Engineer: The target is a diguanylate cyclase domain-containing protein from Castellaniella sp., possibly just one domain of it, and the starting design is a 63-residue minibinder.

Target: MQGHVLLLDLDRFKPVNDTFGHAAGDEVLRTVAQRLLACVRDSDTVVRLGGDEFAIVAPSTVEASDADALVTRIQQALTRSIPWRDTPIRIAPSIGLMRFDRDDCAATALLRADADMYRAKAMSRKPRP

Starting design: MSLSIADEILLELVKRAVKNMGLSESIVREFEKLLRSGGFTSFEPESPESGLNVRSNKRRKKQ

This is the structural model for those sequences.
Amino acid sequence: MQGHVLLLDLDRFKPVNDTFGHAAGDEVLRTVAQRLLACVRDSDTVVRLGGDEFAIVAPSTVEASDADALVTRIQQALTRSIPWRDTPIRIAPSIGLMRFDRDDCAATALLRADADMYRAKAMSRKPRP
Amino acid sequence: MSLSIADEILLELVKRAVKNMGLSESIVREFEKLLRSGGFTSFEPESPESGLNVRSNKRRKKQ
């Protein structure tokens, strides 16, 4: 049995609360959760970790290309603005990805996914000219 | 019943969420029981301040 685990963090989420209030932040988190569920298959599970963090355990993603396609679908879904009253809110995820196999230790797989998410965050802070 | 690696990862994620939110460790035990019982569509503890949510698309019924 194998698959991938994804860790997600919403870039610049604190300014949403600061600018639009906590009700807007709550709506963003609700919308993100809904869009993540729409991206995954029946065997996959979405976990809200608190704050602006989410995880997906996706045994449906057996191959690396399956996982890459899922990441792309998530990025596309979250690129769409989130309506808040008359103001569209834009948010973007930083996504860490790690394959797991039946012989893996769960804690180690998550540590590796955390490292990958940190690398993705570092890349998003360096916009391409 | 033994847990799959995917379920073990889910349990570790719930442990992380419980710690992050300052929730009771009993929530981890509740979730582990659900995993060992063979399925769920959602898990939310009763705490009103909790942001913890675990959701699966398994076995959606058509309406």

How does it sit?

Analyst: The binder's first helix lays Ile5, Ala6, Ile9, Leu10 and Leu13 on a largely hydrophobic target surface that includes Leu49, Val57, Phe100 and Leu110. Binder Arg16 forms a salt bridge with target Asp114, and a short binder strand pairs with the target's strand around Val46. All structures and effects on binding here are computed estimates, untested by experiment.

Engineer: With that as the template, what does A17R/M21E/K58L do?

Analyst: Predicted binding is reduced. In the helix, Arg17 adds a hydrogen bond to the backbone of target Leu49, but Glu21 gives up methionine's packing on target Leu49 and Gly50. Leu58, in a loop, trades a backbone bond with target Asp42 for packing. The losses may outweigh the gain.

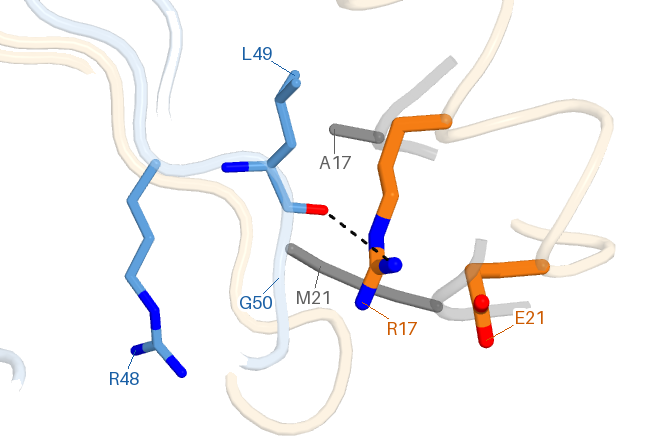
A17R and M21E near target Arg48, Leu49 and Gly50, with old side chains gray, new ones orange and target residues blue. These views use one predicted model apiece and draw its polar contacts as dashes; only those that persist from model to model count as bonds in the text.

Engineer: What about S24D/V54I/R55F?

Analyst: Predicted binding is essentially unchanged, so the template stays. Asp24 has no steady contact, and Ile54 rests on target Val47 as valine does. Phe55 only grazes the target's strand, losing arginine's packing on Leu37 and backbone bond with Val46, at no evident net cost.

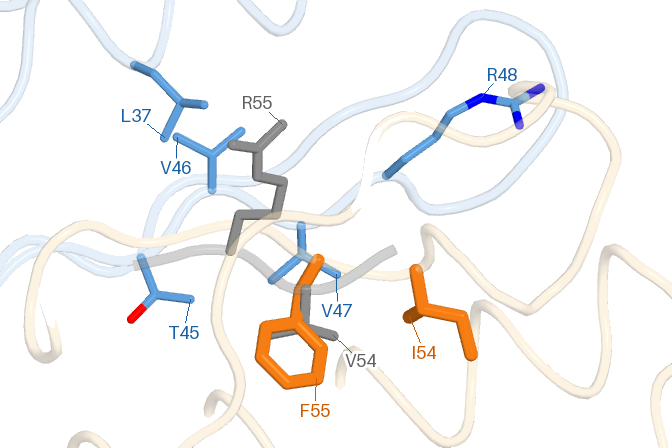
R55F and V54I beside target Leu37 and Thr45 to Arg48.

Engineer: And I5Q/R16L, in the helix?

Analyst: The modelled interface deteriorates sharply, and the binder has no reliable placement. Glutamine puts a polar group where Ile5 nestles against target Phe100 and Ala106, and leucine cannot form the salt bridge with target Asp114. Either could be responsible.

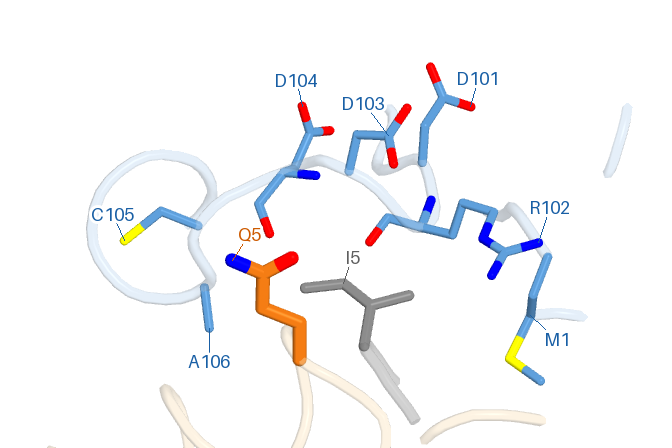
I5Q, overlaid on the template's pose, near target Met1 and Asp101 to Ala106.

Engineer: How does S4Y/G51F/V54N fare?

Analyst: Predicted binding is greatly reduced, with no dependable pose. Large rings replace loop residues that lie by target Met1 and Arg48, while polar asparagine replaces the valine on target Val47. Crowding or lost hydrophobic contact might explain it.

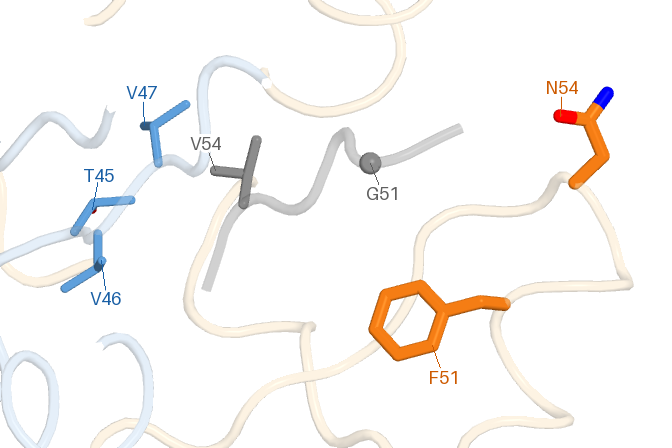
G51F and V54N, overlaid on the template's pose, beside target Thr45, Val46 and Val47.

Engineer: What happens with I5V/L10I/L13S?

Analyst: The modelled interface deteriorates severely, leaving the binder's position uncertain. Valine shortens position 5, and isoleucine reshapes the contact with target Thr45 and Val57. Serine removes the bulk that Leu13 sets against target Leu49, Ala55 and Leu110. Together they probably undermine the helix's hydrophobic face.

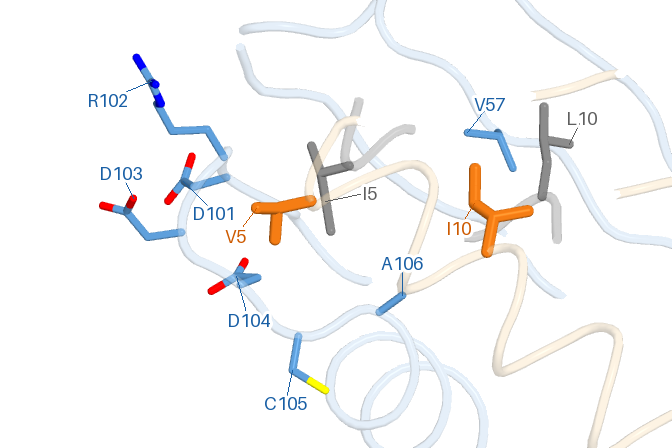
I5V and L10I, overlaid on the template's pose, near target Val57 and Asp101 to Ala106.

Engineer: And S50N/R55W?

Analyst: The modelled interface improves, and this becomes the template. Trp55 keeps the backbone bond with target Val46 and spreads its broad ring system over Ala33, Leu37, Val46 and Arg48. Binder Met21 slips off target Leu49. Loop position 50 makes no steady contact either way, so tryptophan is the likelier cause, though it is not isolated.

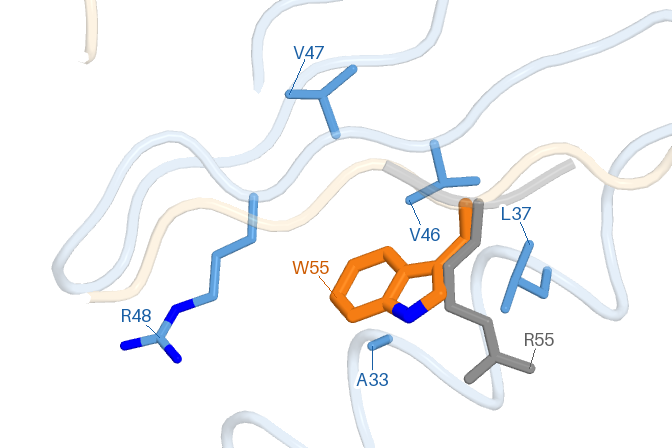
R55W among target Ala33, Leu37, Val46, Val47 and Arg48.

Engineer: What does E46K/N57K do?

Analyst: It leaves predicted binding about the same and is not kept. Binder position 46 stays clear of the target. In the strand, Lys57 retains asparagine's hydrogen bonds to the backbone of target Leu37 and Val40, but loses those to Arg41 and Asp44.

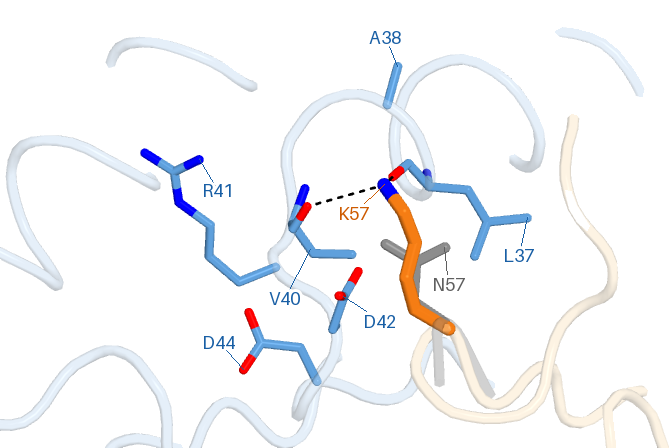
N57K near target Leu37, Ala38, Val40, Arg41, Asp42 and Asp44.

Engineer: How about I5T/E12R/R16K, all in the helix?

Analyst: Predicted binding is reduced. Thr5 hydrogen-bonds to the backbone of target Arg102, but keeps only Phe100 from isoleucine's packing partners. Lys16 loses the salt bridge with target Asp114 despite its positive charge. Arg12's wider contact, on target Ala106, Ala107 and Leu110, apparently cannot compensate.

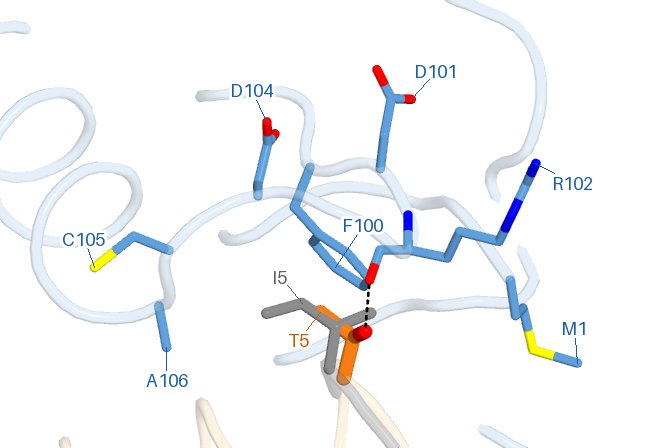
I5T near target Met1, Phe100, Arg102 and Ala106.

Engineer: And S4D/M21L/N57K?

Analyst: Predicted binding is improved, giving a new template. Asp4, just before the helix, settles against target Met1, which serine only brushes. Leu21 touches target Gly50 as methionine does. Lys57 keeps a hydrogen bond to the backbone of target Leu37 and packs on Arg41, but loses asparagine's other contacts. These changes do not clearly explain the gain.

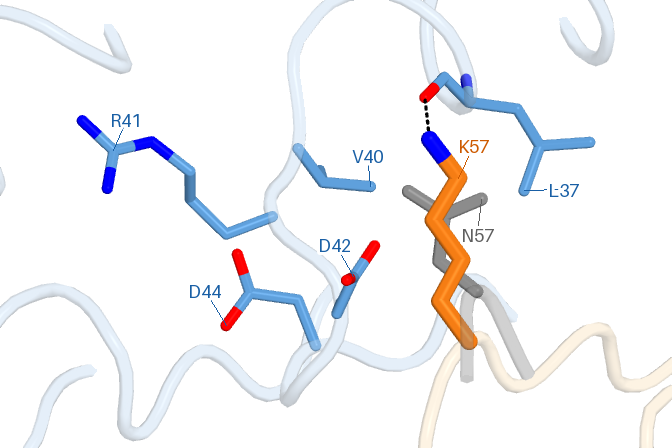
N57K beside target Leu37, Val40, Arg41, Asp42 and Asp44.

Engineer: What comes of D4T/A17R/K57R?

Analyst: The modelled interface deteriorates greatly. Thr4 still touches target Met1, Arg57 adds packing and a backbone bond with target Asp44, and Arg17 bonds to the backbone of target Leu49. The contacts hardly account for the drop. Arg17 does reach target Gly50 as binder Leu21 leaves it, so it may displace its neighbour.

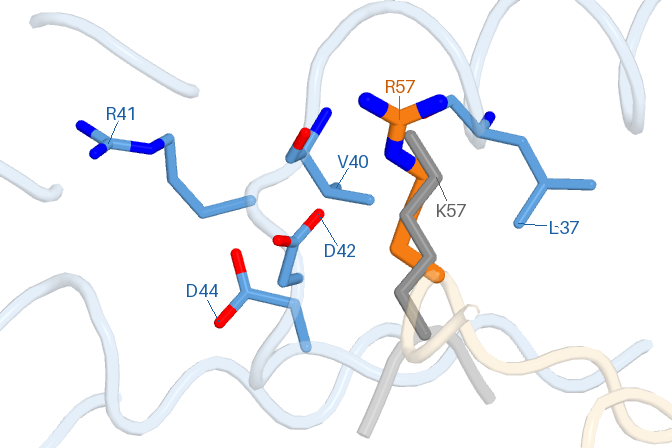
K57R near target Leu37, Val40, Arg41, Asp42 and Asp44.

Engineer: What about D4A/L21F/L52R?

Analyst: Predicted binding is much reduced, and no convincing pose emerges. Alanine shrinks the side chain by target Met1, phenylalanine adds bulk by target Gly50, and loop residue Arg52 brings positive charge near target Arg48. Crowding or repulsion is plausible.

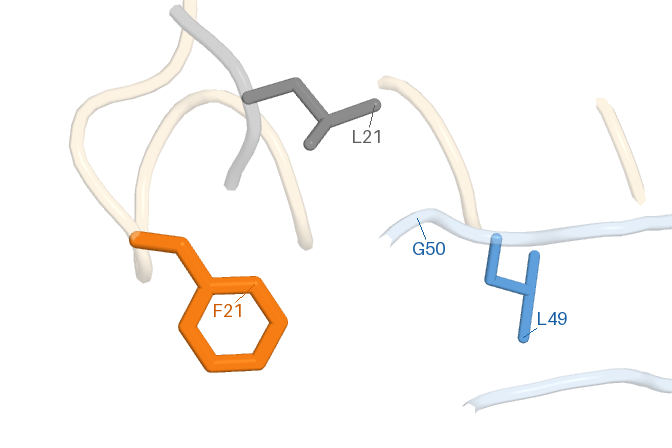
L21F, overlaid on the template's pose, beside target Leu49 and Gly50.

Engineer: And E8Q/N53T/S56A?

Analyst: The modelled interface improves, and the template takes all three substitutions. Gln8 and Ala56 make only glancing contact, but the strand pairing shifts. Thr53 forms a backbone bond with target Gly50, where asparagine pairs with Arg48. Trp55 now pairs with target Arg48, and Lys57 with target Val46. Trp55 also exchanges target Leu37 for Phe54, while binder Gly51 and Val54 lose their contacts. The new register may fit better, perhaps helped by threonine's preference for extended backbones.

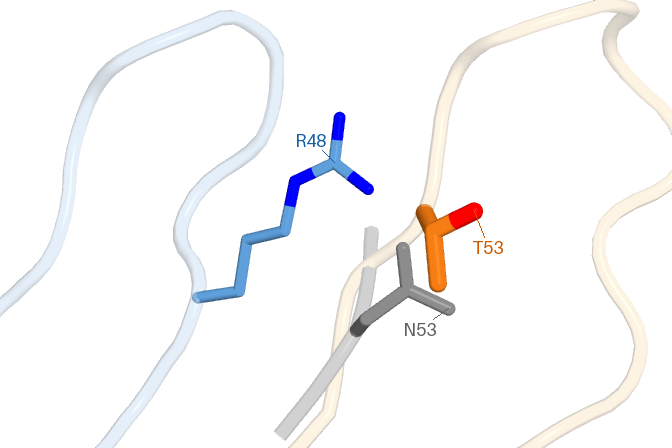
N53T near target Arg48, with the previous binder overlaid on the new pose.

Engineer: How does Q8M/L10D/R16E fare?

Analyst: Predicted binding is drastically reduced, with no trustworthy placement. Position 8 is peripheral, but Asp10 puts a charge where leucine covers target Thr45 and Val57. Glu16 replaces the partner of target Asp114 with a like charge. Both are probably costly.

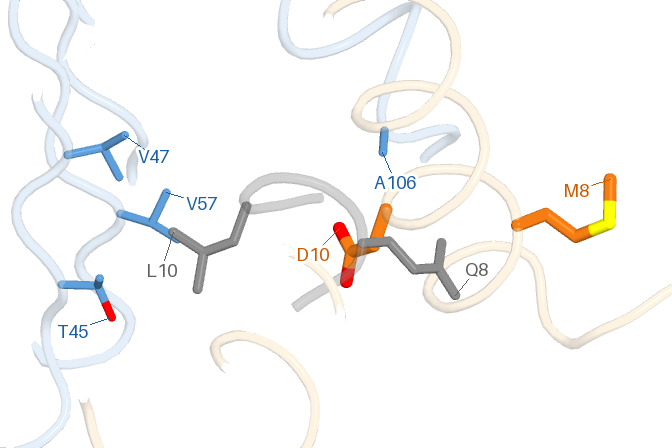
L10D and Q8M, overlaid on the template's pose, near target Thr45, Val47, Val57 and Ala106.

Engineer: And L10M/F40W?

Analyst: The modelled interface deteriorates. Met10 still packs on target Thr45 and Val57, and loop residue Trp40 on Thr45, but binder Lys58 loses its hydrogen bond to that threonine. The altered shapes may disturb a snug fit there.

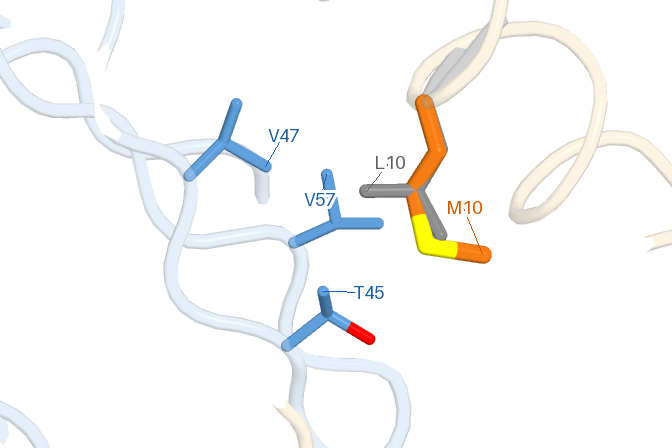
L10M beside target Thr45, Val47 and Val57.

Engineer: What does E12R/K61E do?

Analyst: Predicted binding is reduced. Arg12 packs on target Ala106, Ala107 and Leu110, which glutamate only skims, but Glu61 in the tail brings negative charge close to target Asp42. Repulsion may explain why binder Lys58 and Arg59 lose hydrogen bonds to target Thr45 and Ala38. Trp55 also leaves target Phe54.

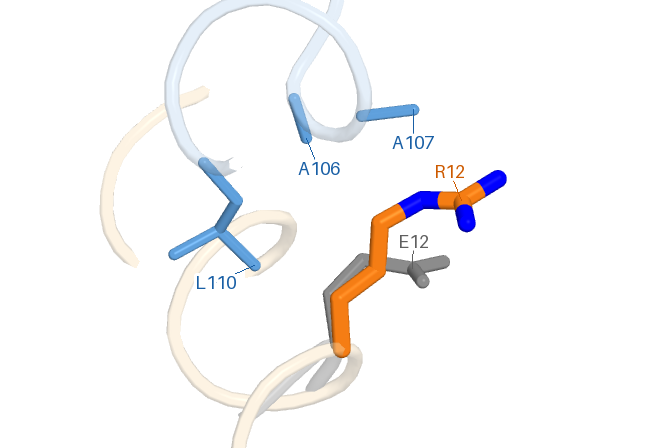
E12R against target Ala106, Ala107 and Leu110.

Engineer: And Q8R/W55F/K61I?

Analyst: The modelled interface deteriorates. Arg8 remains marginal, and Ile61 loses lysine's faint contact with target Asp42. Phe55 keeps the backbone bond with target Arg48 and touches Ala33 and Leu37, but gives up packing on Val46, Val47, Arg48 and Phe54. Binder Arg59 also loosens from target Ala38 and Val40. The smaller ring probably fills the site less well.

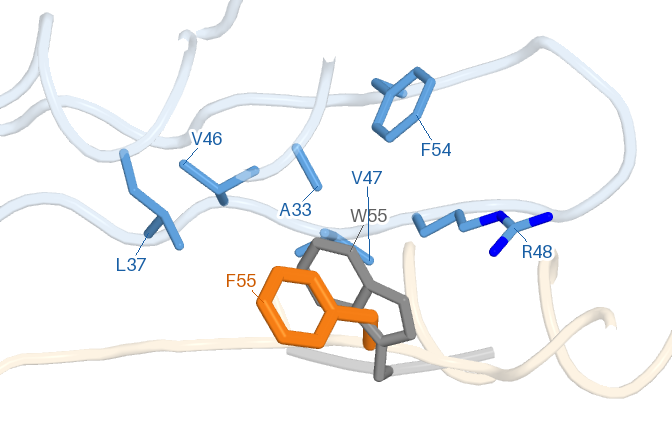
W55F among target Ala33, Leu37, Val46, Val47, Arg48 and Phe54.

Engineer: Which design is best overall?

Analyst: The template carrying S4D/E8Q/M21L/S50N/N53T/R55W/S56A/N57K. Its predicted binding is greatly improved over the start, and its interface is modelled with confidence.

Final design: MSLDIADQILLELVKRAVKNLGLSESIVREFEKLLRSGGFTSFEPESPENGLTVWAKKRRKKQ

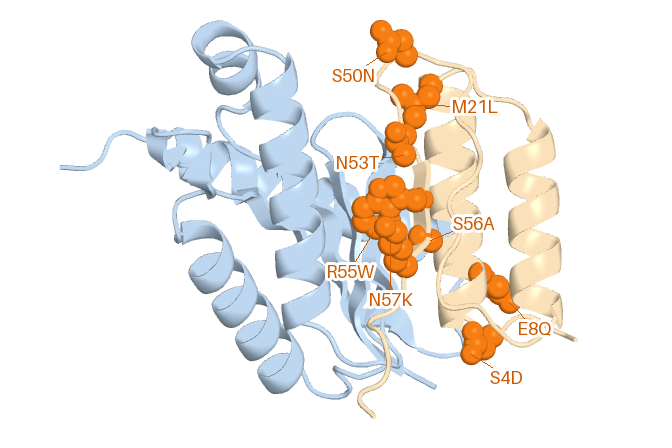
The final complex, with the target pale blue, the binder pale orange and side chains that differ from the start as orange spheres.

Engineer: What does this target want from a binder?

Analyst: Substitutions come in groups, so individual preferences are inferences. The predictions favor a hydrophobic helix face, with Ile5, Ile9, Leu10 and Leu13 covering the target's Phe100, Val57, Leu49 and Leu110, flanked by small Ala6 and Ala17. They favor arginine at binder position 16 for target Asp114.

They also favor backbone pairing through binder Thr53, Trp55 and Lys57, with tryptophan filling the site between target Ala33 and Phe54. Beyond the strand, binder Lys58 and Arg59 supply hydrogen bonds to target Thr45 and the backbone of Ala38 and Val40.

They weigh against smaller or polar replacements on the helix's hydrophobic face, and against acidic side chains near target Asp114 or Asp42. Arginine at binder position 12 or 17 adds contacts, yet appears only in designs with reduced predicted binding.